This site on a DUF1801 domain-containing protein from Mucilaginibacter asks a binder to handle grease and charge together. The target offers hydrophobic and aromatic side chains (F39, M41, F43, Y53, I86), basic groups (R50, K55), and a polar loop running from E81 to R85. Covering nonpolar surface generally pays, while stripping water from a charge is costly unless a partner replaces it.

The target sequence: MQELDLFYLQLEEPNKSSLSTLRQHILAFDSHVTEAWKFNMPFFFYKGNRFCYFKVGRKLGTPYLGFNDGKWIDHPELVFEERSRIKIFMVDPNRELPVETINSILKAAIAIYD

The starting nanobody: EVQLVESGGGLVQAGGFLRLSCELRGSSSNLKIQAWFRQAPGKEREFVAGMHTVTYYAEFVKGRFTISRDNAKSTVYLQMSSLKPEDTAIYFCARASYLGDVDLPEEYDYWGRGTQVTVSS

The two are predicted to dock like this:
Amino acid sequence: MQELDLFYLQLEEPNKSSLSTLRQHILAFDSHVTEAWKFNMPFFFYKGNRFCYFKVGRKLGTPYLGFNDGKWIDHPELVFEERSRIKIFMVDPNRELPVETINSILKAAIAIYD
Amino acid sequence: EVQLVESGGGLVQAGGFLRLSCELRGSSSNLKIQAWFRQAPGKEREFVAGMHTVTYYAEFVKGRFTISRDNAKSTVYLQMSSLKPEDTAIYFCARASYLGDVDLPEEYDYWGRGTQVTVSS
């Protein structure tokens, strides 16, 4: 998808490296994970369910991983920030990706669709 | 109980204009985020325009639509001009209490039933 790849190519560092790495981690997490460009954002799907996406927060300027059905995902690192359904995980692009935490979040997130 | 009621849809020729209205019925002063989405047959619901303290528009709008509100009537409007056949869809209004990712339907707590807009060539 040209728009999807363009999103990552147009990012400035350190967001570019951070989100490009996280993209590959999410895709590799499970063979049923796929990606598509939706709602002007890179979305990830698990068994056809649109379950998470990347966004760069306007106010904070940092990227986050949003979970569309976050309300039903019980994980201490996911927060609503006053939303009623979506939960987010803030990504610090200036630090190493917390792969163990991200994997535990992804495990909890995809479990609601099994 | 909160209810959103859309009106103003109909059949119009390409290049024409329509004004959609969405009245909030019921009591909720917390629902300050207001948006219009649309859904064409066989497609996912997509963002058109949104409003909180500033306005937001989908790229395809390109200045053709204007979102506005009348708080005394608890009503939000979508003024549509230069309509094209690809604007044909059911248009839904939606409201939320928190400004998250304005483009995402999952951010919105309440939805209307929609109003049909058909643009003929």
């Amino acid at each position: 998808m040209q728009e999807l790849d363009l999103f990552y190519l147009q990012l400035e560092e350190p967001n570019k490296s951070s989100l490009s790495t996280l993209r590959q981690h999410i895709l590799a997490f499970d063979s049923h994970v796929t990606e598509a460009w939706k709602f002007n954002m890179p979305f990830f799907f698990y068994k056809g369910n649109r379950f998470c996406y990347f966004k760069v927060g306007r106010k904070l300027g940092t990227p986050y991983l949003g979970f569309n059905d976050g309300k039903w995902i019980d994980h201490p690192e996911l927060v609503f920030e006053e939303r009623s359904r979506i939960k987010i995980f803030m990504v610090d692009p200036n630090r190493e990706l917390p792969v163990e935490t991200i994997n535990s979040i992804l495990k909890a997130a995809i479990a609601i669709y099994d | 109980e909160v209810q959103l009621v859309e009106s103003g849809g109909g059949l119009v020729q390409a290049g024409g204009f329509l004004r959609l209205s969405c009245e909030l019925r019921g009591s909720s002063s917390n629902l300050k985020i207001q948006a219009w989405f649309r859904q064409a047959p066989g497609k996912e619901r997509e963002f058109v325009a949104g409003m909180h303290t500033v306005t937001y528009y989908a790229e395809f709008v390109k200045g053709r639509f204007t979102i506005s509100r009348d708080n005394a009537k608890s009503t939000v409007y979508l003024q549509m001009s230069s309509l094209k056949p690809e604007d044909t869809a059911i248009y839904f209004c939606a409201r939320a209490s928190y400004l998250g990712d304005v483009d995402l339907p999952e951010e919105y707590d309440y939805w209307g039933r929609g109003t049909q807009v058909t643009v003929s060539s």

Numbering is sequential along each chain, with no antibody scheme. All structures and binding effects here are computed estimates that only experiment could confirm.

The nanobody engages mainly through its CDR3 loop. Each mutant is built on, and compared with, the best design so far, called the template.

## Mutant 1: H52K and L104N

The predicted effect of H52K with L104N on binding is an improvement. In CDR3, leucine 104 lies against target F39, M41, F43, Y53 and I86; asparagine keeps M41 and hydrogen-bonds to Y53. CDR2 position 52 has no steady contact before or after. The pose shifts, and binder D103 gains salt bridges to target K55 and R58, which may offset the lost packing. Both substitutions enter the template.

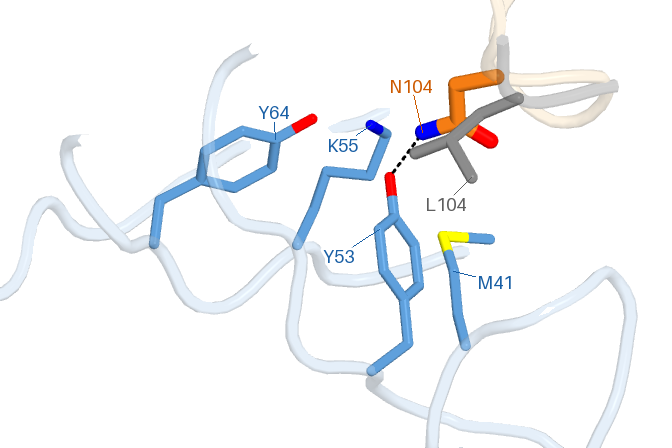
L104N near target M41, Y53, K55 and Y64, with the old binder laid onto the new pose (old side chain gray, new orange, target blue). The close-ups each come from a single predicted structure, whose polar contacts are dashed; the text counts only contacts that most of the models share.

## Mutant 2: D101Y and D109L

The D101Y, D109L mutant is predicted to underperform the template badly, and cannot be placed reliably. In the template, binder D101 hydrogen-bonds to target Y64 and pairs with R83, while binder D109 hydrogen-bonds to target S84. Removing both carboxylates plausibly leaves these polar groups poorly served. The template stays.

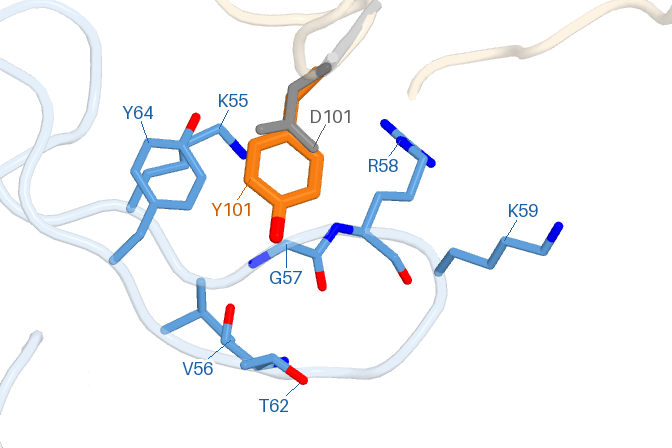
D101Y overlaid on the template's pose, near target K55, R58 and Y64.

## Mutant 3: Y98G and D109E

Carrying Y98G and D109E, the binder is expected to attach more firmly. Tyrosine 98 rests against target E82, whereas glycine hydrogen-bonds through its backbone to target S84, perhaps because the loop can approach more closely. The longer acid at 109 keeps its hydrogen bond to S84 and adds packing there. Their contributions cannot be separated, and both are kept.

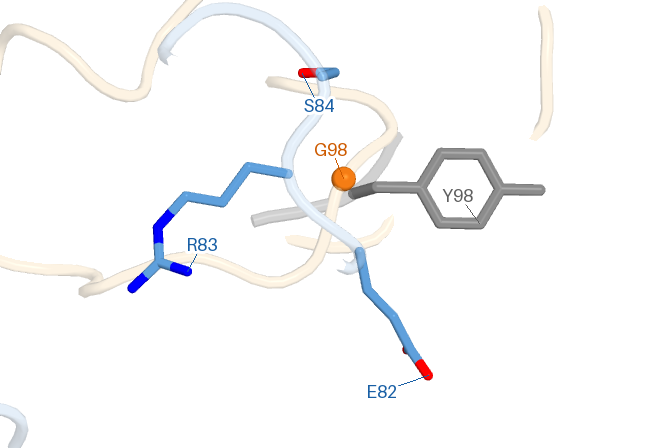
Y98G beside target E82, R83 and S84.

## Mutant 4: N104R

With N104R, predicted binding moves sharply downward, and no dependable pose emerges. Asparagine's contacts with target M41 and Y53 would have to be taken over by a long cation, probably a poor fit among nonpolar residues and near target K55. Asparagine stays.

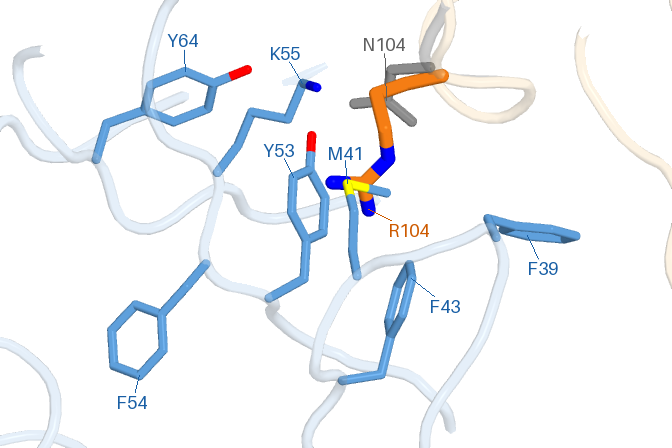
N104R overlaid on the template's pose, near target M41, Y53 and K55.

## Mutant 5: Y56W and E109Q

The computed effect of Y56W with E109Q is a reduction in binding. Either ring at CDR2 position 56 leans on target R58. Glutamine 109 retains the hydrogen bond to target S84 but loses the packing. Binder G98 and L99 also lose their backbone bonds to target S84 and E82, so a loosened hold on that loop may be responsible. Neither substitution is kept.

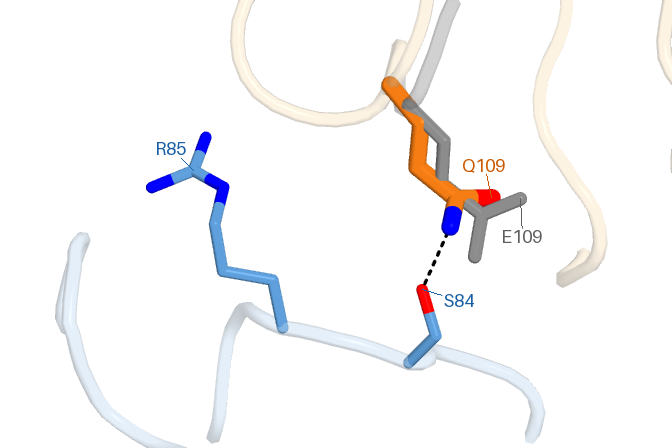
E109Q beside target S84 and R85.

## Mutant 6: L99Y and N104V

L99Y with N104V falls far below the template in predicted binding, leaving the pose uncertain. Binder L99 touches target E82 and shares a backbone hydrogen bond with it, which a bulky ring might disturb. Valine 104 cannot replace asparagine's hydrogen bond to target Y53. Either could be responsible, and both are dropped.

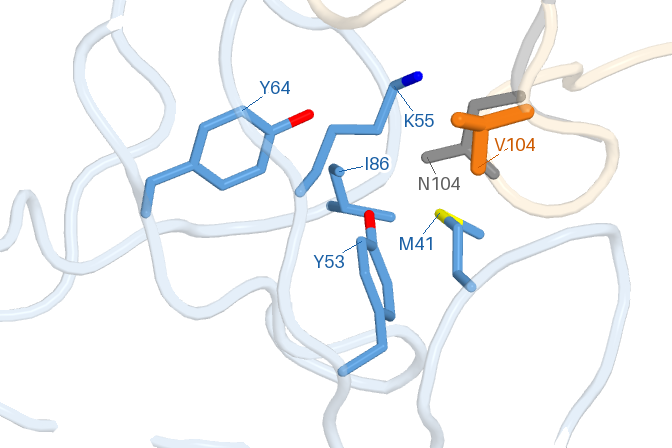
N104V overlaid on the template's pose, near target M41, Y53 and I86.

## Mutant 7: Y108F

With Y108F, the binder should attach about as firmly, according to the prediction. Both CDR3 rings only graze target R85, so the hydroxyl appears dispensable. The template retains tyrosine.

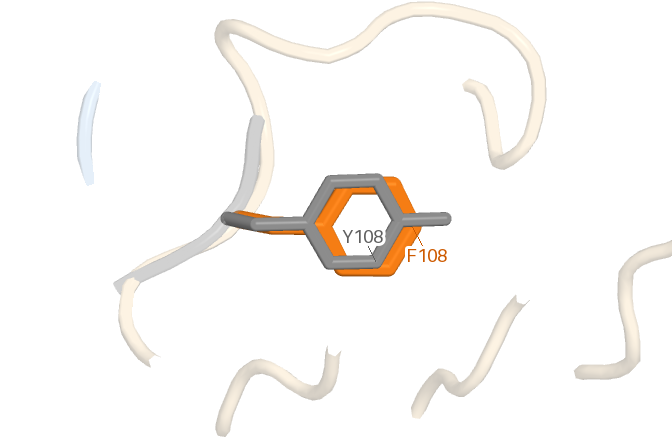
Y108F, with no target residue close enough to be drawn.

## Mutant 8: Y56L and E106R

For Y56L with E106R, the predicted direction is steeply downward, with no trustworthy pose. Binder E106 forms salt bridges with target R50 and R85, so an arginine there would probably be repelled. Y56L also removes the ring that meets target R58 and may share the blame. The template is unchanged.

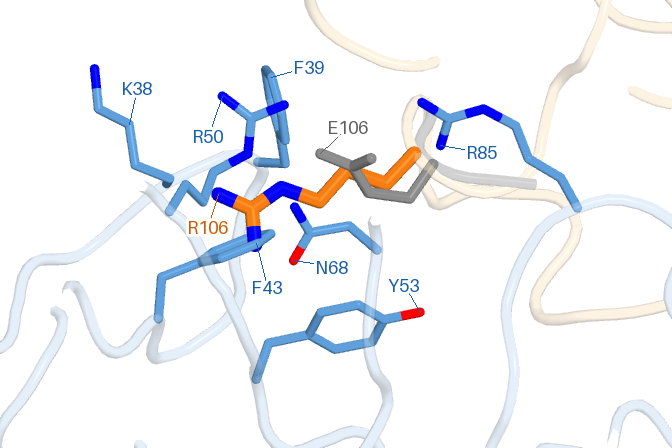
E106R overlaid on the template's pose, near target R50, N68 and R85.

## Mutant 9: D101W and N104L

The modelled effect of D101W with N104L is a large loss of binding, and the placement becomes unreliable. Tryptophan removes the carboxylate serving target Y64 and R83, and leucine cannot hydrogen-bond to target Y53. Since the starting binder accommodates leucine 104, suspicion falls on D101W, though it is not tested alone. Both are discarded.

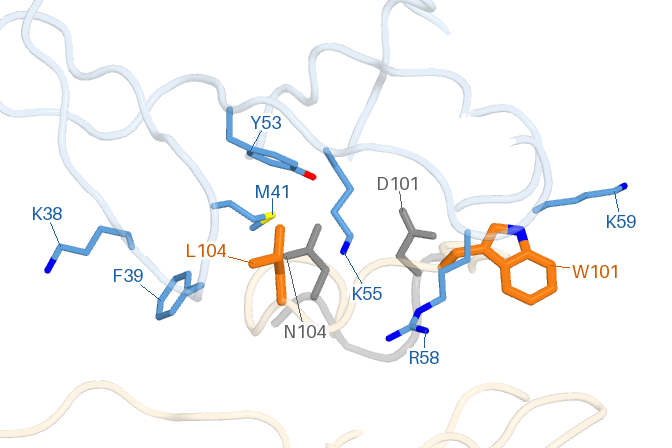
N104L and D101W overlaid on the template's pose, near target M41, Y53, K55 and R58.

## Mutant 10: G100K and N104F

The G100K, N104F mutant outperforms the template in predicted binding. Phenylalanine gives up the hydrogen bond to target Y53 but spans F39, M41, F43, Y53 and I86, a natural setting for an aromatic ring. Lysine 100 lies along target R83, which glycine only brushes, despite their like charges. Binder K52 also gains a salt bridge to target E82. The pair carries forward.

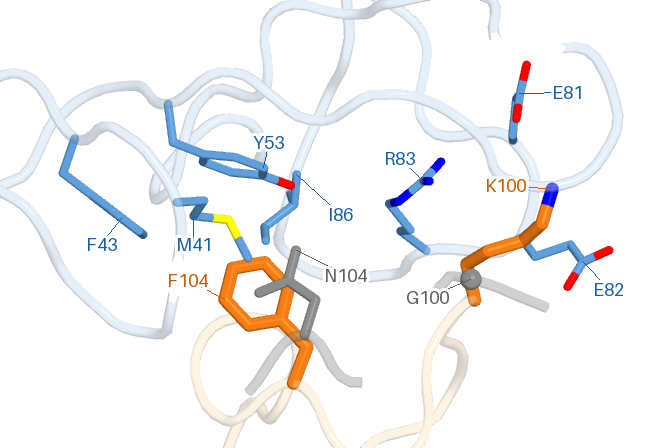
N104F and G100K with target M41, F43, Y53, R83 and I86.

## Mutant 11: F104I

Carrying F104I, the binder is predicted to hold far less firmly. Isoleucine touches target M41 and K55 but loses F39, F43, Y53 and I86. Hydrophobicity alone is therefore insufficient, and the ring's reach and flat shape probably matter. Phenylalanine stays.

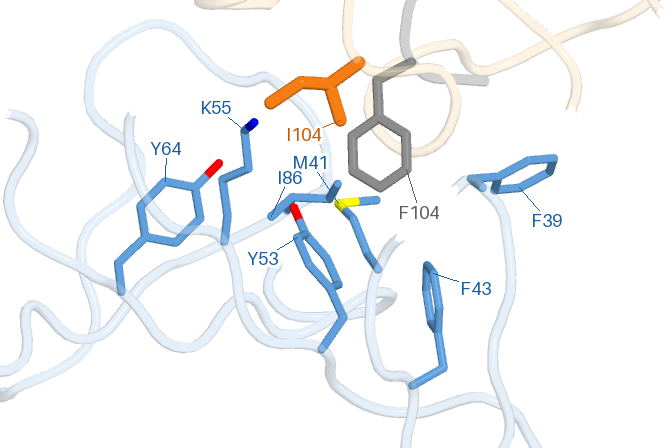
F104I among target F39, M41, F43, Y53, K55 and I86.

## Mutant 12: F104L and E107D

F104L with E107D sends predicted binding sharply downward, without a credible pose. Leucine offers the target's hydrophobic patch less surface than phenylalanine does. Binder E107 touches target I86 and forms a salt bridge with R83, which the shorter aspartate may struggle to reach. Neither is adopted.

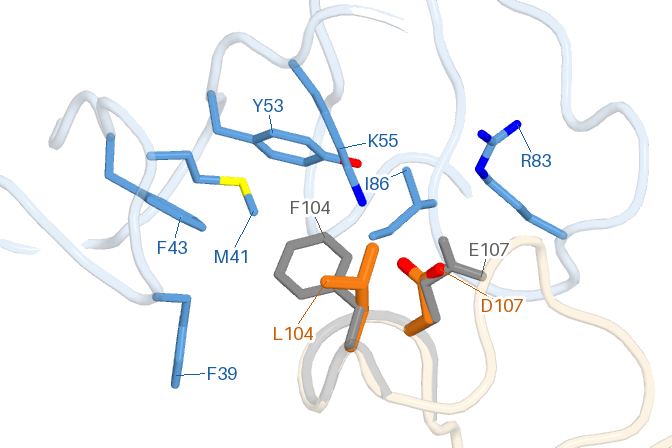
F104L and E107D overlaid on the template's pose, near target F43, Y53, R83 and I86.

## Mutant 13: K100D and E106D

The predicted effect of K100D with E106D is weaker binding. Aspartate 100 gains a salt bridge to target R83 but sits near the like charge of E82. Aspartate 106 still pairs with target R50, yet loses the R85 salt bridge and the packing against F39 and F43, suggesting that length matters alongside charge. The template stands.

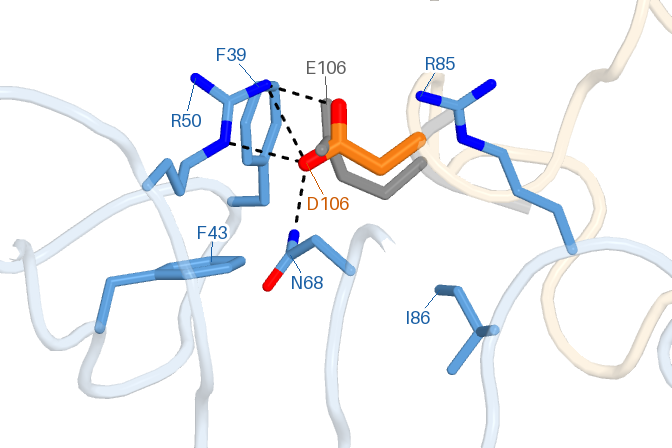
E106D near target F39, F43, R50, N68 and R85.

## Mutant 14: S97T

S97T roughly matches the template in computed binding. Serine 97 hydrogen-bonds to target S84, while threonine makes only a glancing contact, so this bond seems to contribute little. Serine is retained.

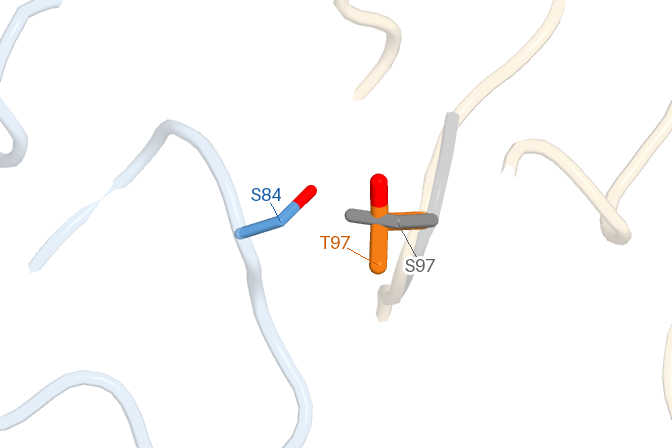
S97T beside target S84.

## Mutant 15: S97T and Y108N

With S97T and Y108N, the binder is expected to attach much less firmly, and its pose is unresolved. Because S97T alone is neutral, Y108N is the likely cause. Tyrosine's faint contact with target R85 does not explain this; the ring may instead support the shape of CDR3. Both are set aside.

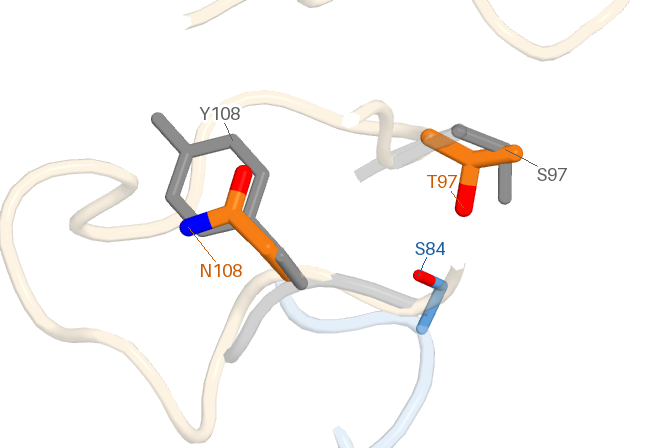
S97T and Y108N overlaid on the template's pose, with target S84.

## Mutant 16: L99V

For L99V, the direction of predicted binding is upward. Both residues share a backbone hydrogen bond with target E82, and binder S97 now bonds to target S84 through its backbone instead of its side chain. These contacts hardly explain the gain, although β-branched valine may favor an extended backbone alongside the target's loop. Valine joins the template.

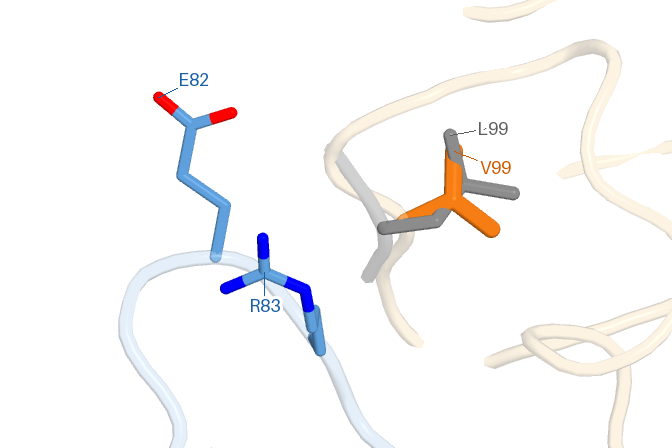
L99V beside target E82 and R83.

## Mutant 17: Y108E

The computed effect of Y108E is a large reduction in binding, with no reliable placement. Tyrosine again only skims target R85, and the prospect of pairing an acid with that arginine does not compensate for its removal. Tolerance of phenylalanine, but apparently not asparagine or glutamate, suggests a structural role for the ring. Tyrosine stays.

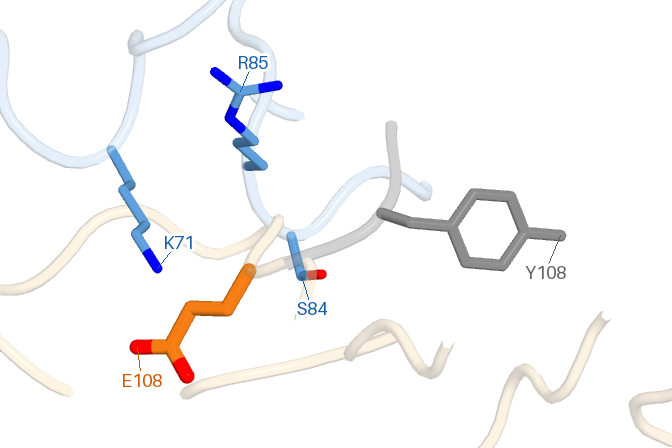
Y108E overlaid on the template's pose, near target K71, S84 and R85.

## Mutant 18: A96F and E106D

A96F with E106D is predicted to underperform the template. Phenylalanine 96 presses against target S84 and R85, where alanine scarcely reaches S84, but binder E109 loses its hydrogen bond to S84. Aspartate 106 again gives up the salt bridge to target R85 and the contacts with F39 and F43. That recurring loss implicates E106D without isolating it. Neither is kept.

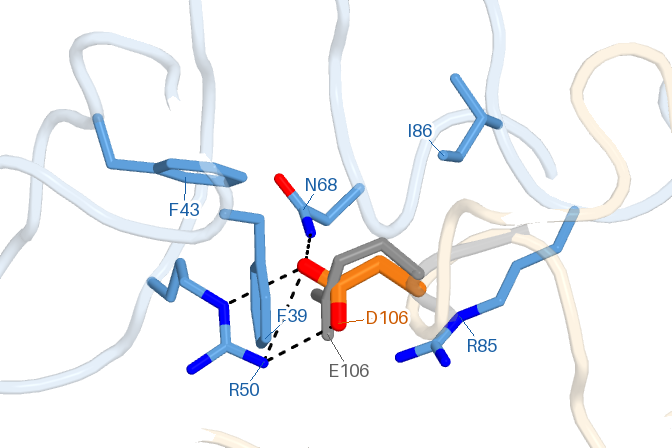
E106D with target F39, F43, R50, N68 and R85.

## What the target asks of a binder

The best design is mutant 16, carrying H52K, Y98G, L99V, G100K, L104F and D109E. It is predicted to bind far better than the starting nanobody, with a confidently modelled interface.

Its sequence: EVQLVESGGGLVQAGGFLRLSCELRGSSSNLKIQAWFRQAPGKEREFVAGMKTVTYYAEFVKGRFTISRDNAKSTVYLQMSSLKPEDTAIYFCARASGVKDVDFPEEYEYWGRGTQVTVSS

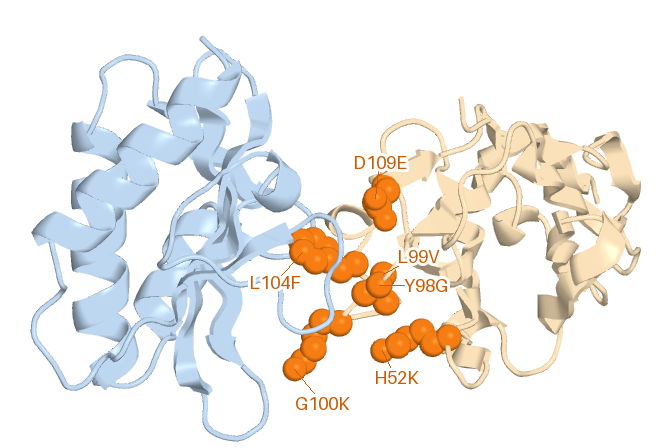
The final complex, with the target pale blue, the binder pale orange and side chains that differ from the start as orange spheres.

The predictions favor phenylalanine at binder position 104, covering target F39, M41, F43, Y53 and I86. Around it they favor acids: binder D101 pairs with target K55, E106 with R50 and R85, E107 with R83, and E109 with K71. Binder K52 and K100 answer target E82 and E81, respectively. Much of this charge pattern rests on paired substitutions, so individual contributions remain uncertain.

Along the target's loop, the predictions favor compact residues, with binder G98 and V99 making backbone hydrogen bonds to target S84 and E82. Position 108 appears to need an aromatic ring despite its minimal contact. They argue against arginine or isoleucine at 104 and, less conclusively, against bulky aromatics at 101, reversing the charge at 106, or shortening the glutamates at 106 and 107.